Client: The target is a hemerythrin-like domain-containing protein from Gammaproteobacteria: MSVKYTYWEWNNSLSLGISAIDSQHRRIVDYINELETARIANDKIGISQVLIGLIDYTMTHFAFEEELMQLGDYPYLNAHRQSHESFTKRINHYVEQHENGVDISRKLLSELKLWLSEHISRDDKHYVPYVKKCITQDWLSNTLAKFSTLNMFSLNN

The starting design is an 87-residue minibinder: MSESERLAAEAASLFSFINEAASSSSPLSEEEDRRRARELINGDAMAYFREISDLRFSASDRLGFKSKRLERKRRLVEIVKEEAEKQ

A model of the two together, with the target as the first chain:
Amino acid sequence: MSVKYTYWEWNNSLSLGISAIDSQHRRIVDYINELETARIANDKIGISQVLIGLIDYTMTHFAFEEELMQLGDYPYLNAHRQSHESFTKRINHYVEQHENGVDISRKLLSELKLWLSEHISRDDKHYVPYVKKCITQDWLSNTLAKFSTLNMFSLNN
Amino acid sequence: MSESERLAAEAASLFSFINEAASSSSPLSEEEDRRRARELINGDAMAYFREISDLRFSASDRLGFKSKRLERKRRLVEIVKEEAEKQ
């Protein structure tokens, strides 16, 4: 039997207390679990589709977070952006490798899970006090509509 | 409904067209793409359409993402913009 990957269950330790962000993070957790399911099934087309969807969704999510951090005048926004860019570029590189026939390893999935868990619990939690009191209903409604429409115009559709 | 929600609903036909045309294994001719774009253009939504498409492509460029489908979408967005300017 291969080494087990434990499917990632959402739990409240991942919650930042910002409903829109928590929902987006939950969706990313779902993508990573879908990737493991496709990997176990040896579904090469499914793996490619999930990877591209993951990149597309995380690009949109990171853009939403960065607008939120801008709203709150978060002093470490540039470092946070660099962390987002590094993650996305690494996943994009992995997409290219998969397209060239490199199999996704269980180790890589574990690395994605670890990175995201640490990013949420450390980096994202740090911005929360700066942004939470700045969110208005008008800002939230307009920004959610914008990024919902951006999701309609996705890389993978 | 908010202004953003209304504009998104009005632009949805253009985004659906672009998504479908970019994913097609049998792409239409450029002239047919232009004809379909002309039928779907709604002047009230064009500023919103430009904003959302610019956000998508700016984000992709910033992160270095590339794909054939994305290049097709860029071309289709340019076609829509060109046809809207003719209106």
């Amino acid at each position: 039997m291969s080494v087990k990957y434990t499917y990632w269950e959402w739990n409240n330790s991942l919650s930042l207390g910002i409903s829109a962000i928590d929902s987006q993070h939950r969706r990313i957790v779902d993508y990573i679990n879908e990737l493991e399911t496709a990997r176990i099934a040896n579904d090469k087309i499914g793996i490619s589709q999930v990877l591209i969807g993951l990149i597309d969704y995380t690009m949109t999510h990171f853009a939403f977070e960065e607008e939120l951090m801008q709203l709150g005048d978060y002093p470490y926004l540039n470092a946070h952006r660099q962390s987002h860019e590094s993650f996305t570029k690494r996943i994009n590189h992995y997409v290219e490798q998969h397209e060239n026939g490199v199999d996704i390893s269980r180790k890589l999935l574990s690395e994605l899970k670890l990175w995201l868990s640490e990013h949420i619990s450390r980096d994202d939690k740090h911005y929360v006090p700066y942004v939470k009191k700045c969110i208005t209903q008008d800002w939230l409604s307009n920004t959610l509509a914008k990024f919902s429409t951006l999701n309609m115009f996705s890389l993978n559709n | 409904m908010s202004e953003s929600e209304r504009l998104a609903a009005e632009a949805a036909s253009l985004f659906s067209f672009i998504n479908e045309a970019a994913s097609s294994s049998s792409p239409l001719s450029e002239e047919e793409d232009r004809r379909r774009a002309r039928e779907l253009i709604n002047g009230d939504a064009m500023a919103y359409f430009r904003e959302i498409s610019d956000l998508r492509f700016s984000a992709s460029d910033r992160l270095g993402f590339k794909s054939k489908r994305l290049e097709r979408k860029r071309r289709l967005v340019e076609i829509v913009k060109e046809e809207a300017e003719k209106q």

Where does it sit?

Consultant: Against the target's helices around M59, E85 and T88, and along its C-terminal stretch from N142 to N157. All structures and binding outcomes here are computed, not measured.

Client: Each candidate mutates the baseline, the best binder so far. Take S4V, A12R and N19L. In helix 1, S4 hydrogen-bonds to target N142, A12 grazes target M152, and N19 bonds to that methionine's backbone. Is predicted binding lower or higher?

Consultant: Lower, so the baseline stays. No reliable pose emerges. Losing two hydrogen-bonding side chains may matter, but the three mutations can't be separated.

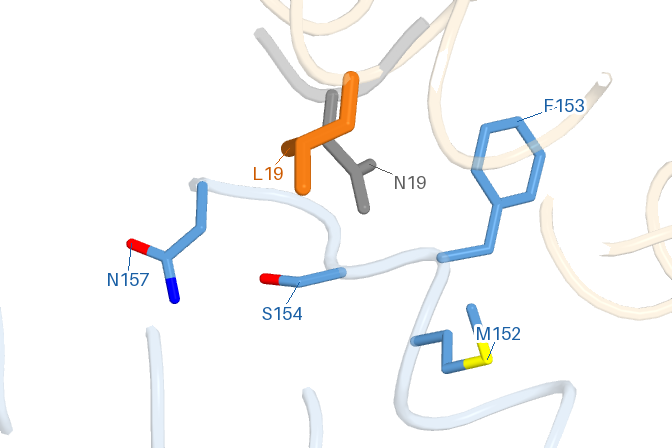
N19L beside target M152, F153, S154 and N157, with the old side chain gray, the new one orange and target residues blue. Only one of the repeated predictions is pictured each time, with dashes for its possible hydrogen bonds; the discussion ignores those that don't recur across predictions.

Client: Next, R56Y and L63Y in helix 3. R56 forms a salt bridge with target D56 and hydrogen bonds to T60 and the L150 and F153 backbone; L63 rests on target M59 and T88. Is binding tightened or loosened?

Consultant: Tightened, in the prediction, and both carry forward. Y56 lies against target M59, L150, F153 and S154. Y63 meets target F62, H84, E85 and T88 and hydrogen-bonds to E66. Together, the rings' broad packing probably outweighs the lost salt bridge.

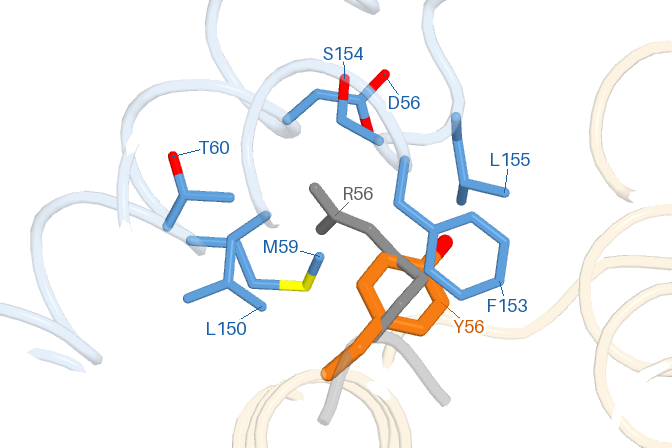
R56Y with target D56, M59, T60, L150 and F153.

Client: Now Y48K and Y63Q. Y48, in helix 3, touches target K146 and hydrogen-bonds to A145 and T149; Y63 holds the contacts just described. Does this compromise binding?

Consultant: Yes, severely, by the prediction. K48 finds no lasting partner, while Q63 reaches target M59, F62 and T88 but loses E66. A positive charge near target K146 may be unwelcome, though neither mutation is isolated.

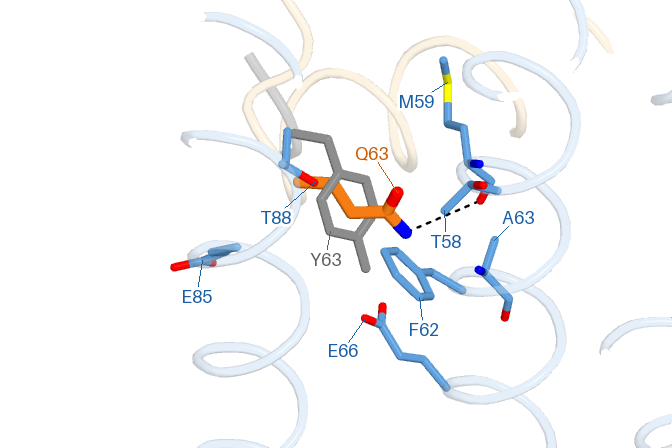
Y63Q with target M59, F62, E66, E85 and T88.

Client: R62 in helix 3 pairs with target E85, close to the like-charged R81, and R69 in helix 4 bonds to the backbone of target L155. Is R62W with R69V predicted to be the better binder?

Consultant: No, predicted far worse, with no dependable pose. Neither replacement can form the salt bridge or backbone bond its arginine supplied, a plausible cause.

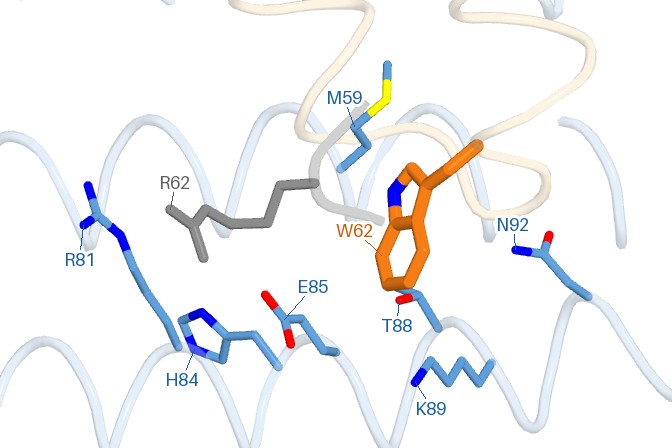
R62W, with the variant laid onto the earlier pose, near target R81, H84, E85 and T88.

Client: Does Y63S alone improve affinity, given that the tyrosine packs around target H84 and bonds to E66?

Consultant: Yes, predicted affinity improves, and S63 enters the baseline. Serine only brushes the target, but the binder's G64 gains a backbone bond to target N92, and its F65 reaches target I52. The neighbouring loop may settle differently; evidently the ring at 63 isn't essential.

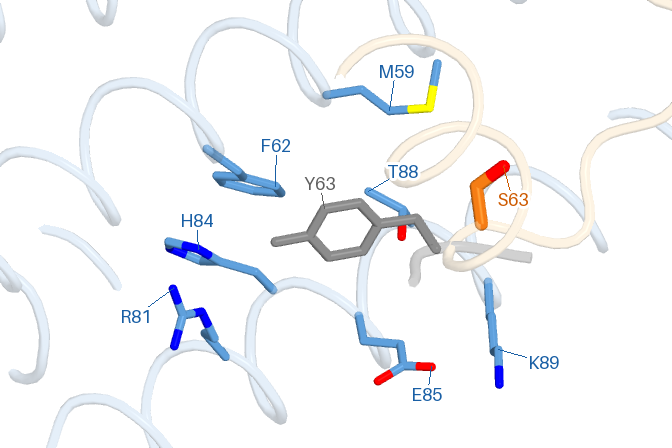
Y63S with target M59, F62, H84, E85 and T88.

Client: Then S4A, S63Y and F65Y. S4 rests on target N142, S63 makes little contact, and F65, in the loop, lies on target I52, I55 and N92. Is binding lower or higher?

Consultant: Higher, as modelled, and all three are kept. A4 still touches target N142, and Y63 recovers its packing and bond to target E66. Y65 adds target V95 and a hydrogen bond to E99. Since serine beat tyrosine at 63 earlier, that ring's value may depend on the accompanying mutations.

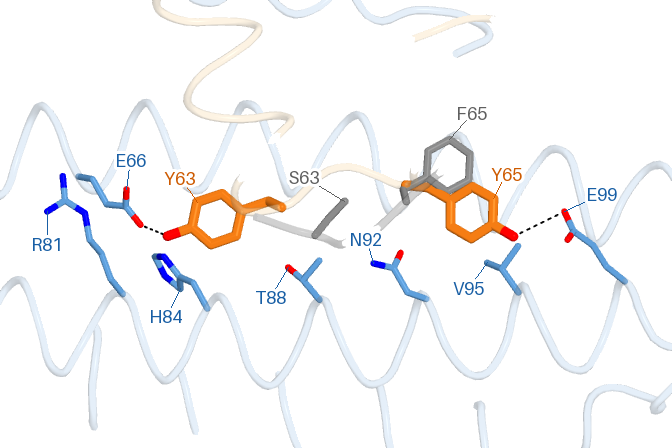
S63Y and F65Y with target E66, H84, T88, N92, V95 and E99.

Client: Consider A8S, Y48Q and A59V. A8, in helix 1, skims target T149, Y48 packs and hydrogen-bonds there, and A59, in helix 3, touches target M59. Tightened or loosened?

Consultant: Loosened, by the look of the prediction. S8 remains marginal, V59 adds target A63, and Q48 has no stable contact. Losing the packing at 48 is a reasonable suspect, though unproven.

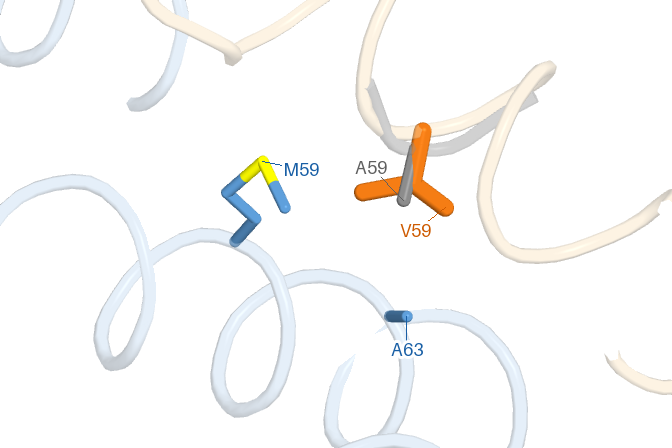
A59V with target M59 and A63.

Client: N19 bonds to the backbone of target M152 and lies against F153. Does N19F compromise binding?

Consultant: Yes, the predicted loss is large. F19 only grazes target M152, F153 and S154, and the binder's K73 loses its packing on target F153. The ring apparently gains nothing to replace the amide's hydrogen bond, which fits the earlier candidate containing N19L.

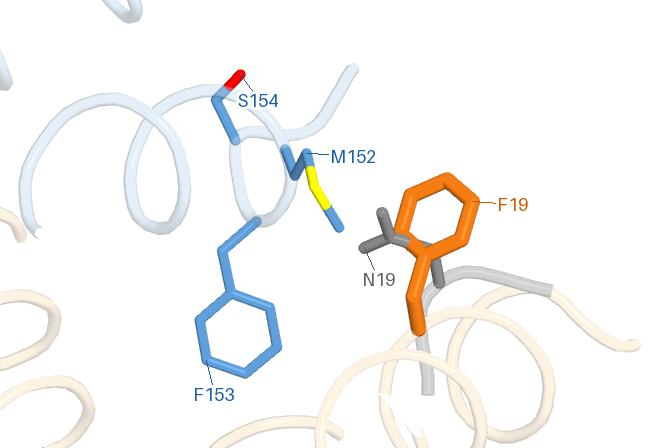
N19F with target M152, F153 and S154.

Client: S60, in helix 3, scarcely reaches target M59, while Y65 covers target I52, I55, N92 and V95 and bonds to E99. Is S60F with Y65F predicted to be the better binder?

Consultant: No, predicted much worse. F60 contacts target M59 and L155, F65 keeps only N92 of those partners, and the binder's Y56 leaves target M59. The added bulk may displace its neighbours.

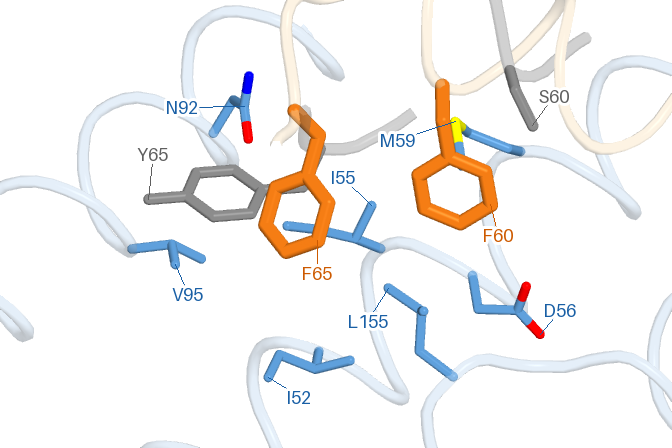
Y65F and S60F with target I52, I55, M59, N92, V95 and L155.

Client: Do A8I and R69Y improve affinity? A8 just brushes target T149; R69 hydrogen-bonds to target L155, N156 and N157.

Consultant: No, computed affinity drops sharply, and the pose shifts. I8 makes only glancing contact, and Y69 lies on target I52 instead. Arginine's several donors probably suit the target's tail better than a ring, although A8I may contribute.

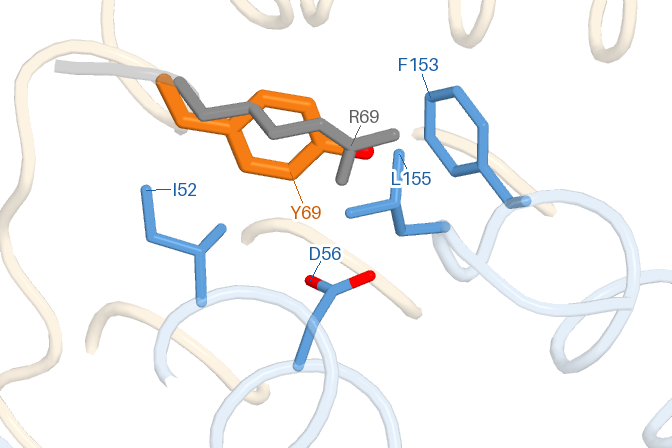
R69Y, with the old binder laid onto the new pose, near target I52, D56, F153 and L155.

Client: L55, in helix 3, packs against target L150. Is binding lower or higher after L55N?

Consultant: Far lower, in the prediction. N55 holds no steady contact, and the binder's Y65 loses target I52 and V95. A polar amide seems a poor partner for leucine, and the disturbance appears to spread along the interface.

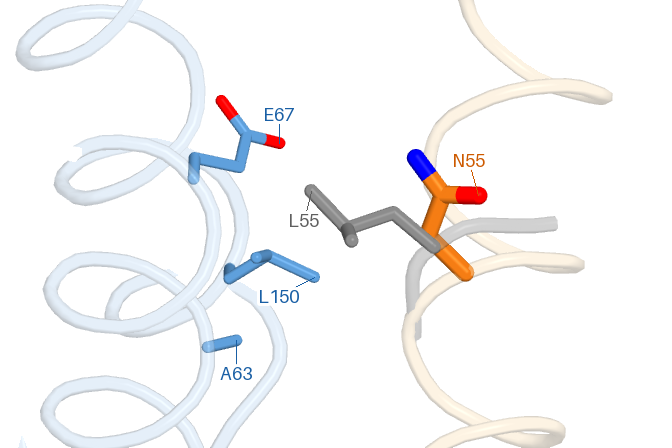
L55N with target A63, E67 and L150.

Client: With A8M alone, replacing that light touch on target T149, is binding tightened or loosened?

Consultant: Loosened, as modelled. M8 reaches target A145, but the binder's A4 leaves target N142. The longer side chain may push the start of helix 1 away.

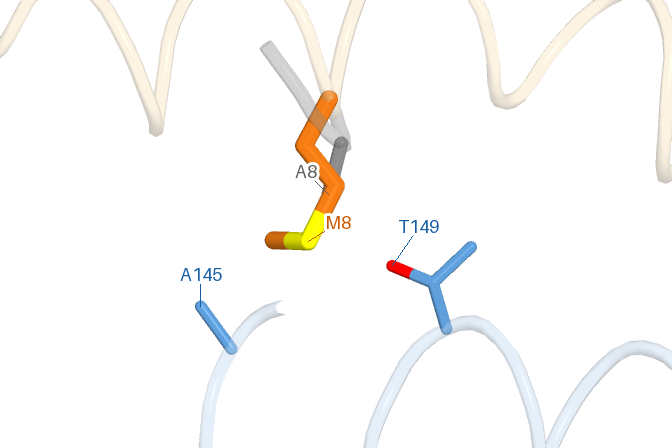
A8M with target A145 and T149.

Client: Does Y65S compromise binding? The tyrosine spans target I52, I55, N92 and V95, with its hydroxyl bonded to E99.

Consultant: No, it is predicted to roughly match the baseline, which keeps Y65. S65 merely grazes target N92, while the binder's Y48 regains a backbone bond to target A145. The contacts don't explain why losing so much costs so little.

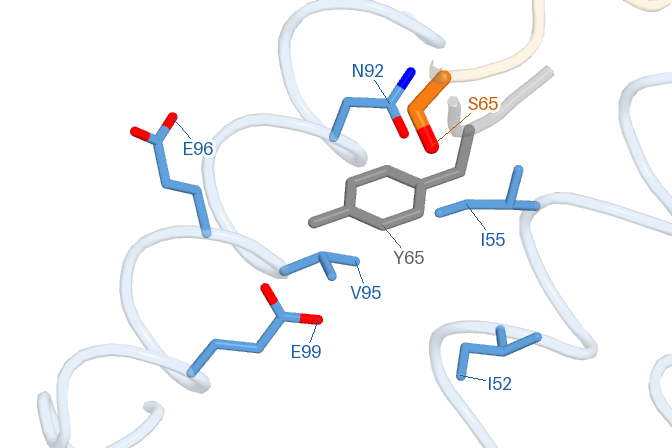
Y65S with target I52, I55, N92, V95 and E99.

Client: I18, in helix 1, rests on target F153, and Y65 has those same contacts. Is I18L with Y65F predicted to be the better binder?

Consultant: No, predicted far worse. L18 still meets target F153, while F65 retains only target I55 and N92. As serine is tolerated at 65, the lost bond to target E99 is an inadequate explanation. Leucine's different shape could matter, or phenylalanine may sit badly here.

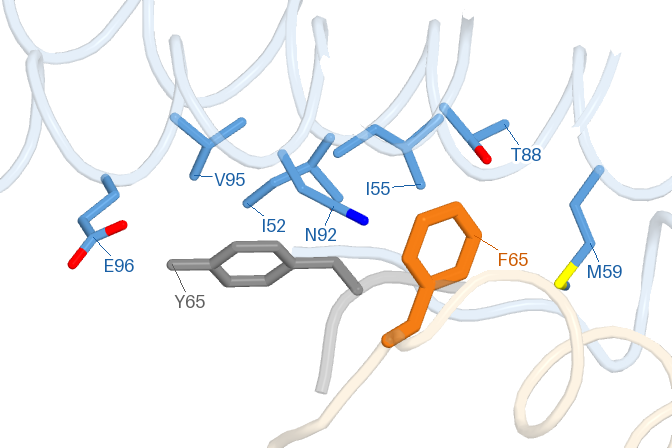
Y65F with target I52, I55, N92 and V95.

Client: Do Y48M and L55I improve affinity? Y48 packs on and hydrogen-bonds to target T149, and L55 touches target L150.

Consultant: Yes, predicted affinity improves, and both join the baseline. M48 lies along target K146, and I55 contacts target F147 as well as L150. The binder's A8 also gains contacts with target A145 and T149. Hydrophobic side chains seem to suit both positions, where lysine, glutamine and asparagine found no hold, though the credit can't be divided.

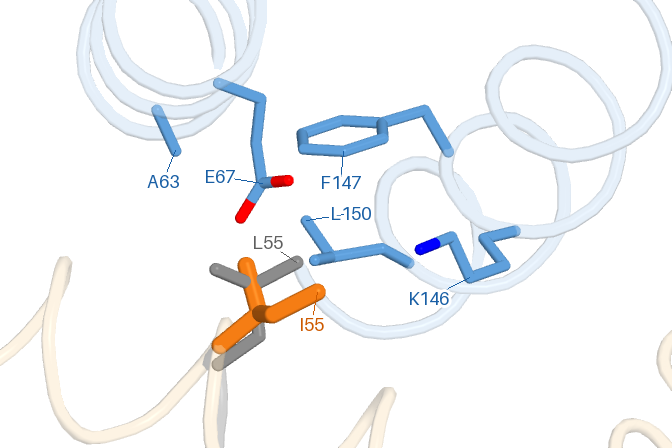
L55I with target A63, E67, K146, F147 and L150.

Client: Which design is best overall?

Consultant: That last candidate, carrying S4A, Y48M, L55I, R56Y, L63Y and F65Y. It is predicted to bind far better than the start, with a confidently modelled interface: MSEAERLAAEAASLFSFINEAASSSSPLSEEEDRRRARELINGDAMAMFREISDIYFSASDRYGYKSKRLERKRRLVEIVKEEAEKQ

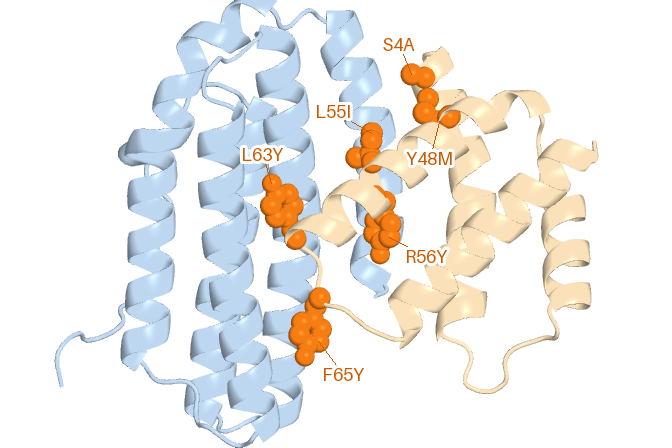
The final complex, with the target pale blue, the binder pale orange and side chains that differ from the start as orange spheres.

Client: What does this target want from a binder?

Consultant: The predictions favor hydrophobic packing along the target's K146, F147, T149, L150 and F153, supplied by the binder's F15, I18, M48, I52, I55 and Y56. Around that they favor polar anchors: binder N19 to the backbone of target M152, binder R69 and K73 to the target's tail, and binder E51 and R62 in salt bridges with target K146 and E85. Tyrosines at binder positions 63 and 65 offer packing and reach target E66 and E99, though serine is workable at either in the settings tried.

The clearest things to avoid, each seen alone, are asparagine at binder position 55, phenylalanine at 19 and methionine at 8, where alanine fares best. Evidence from combined mutations also argues against lysine or glutamine at 48, bulk at 60, replacing either arginine at 62 or 69, and returning to phenylalanine at 65.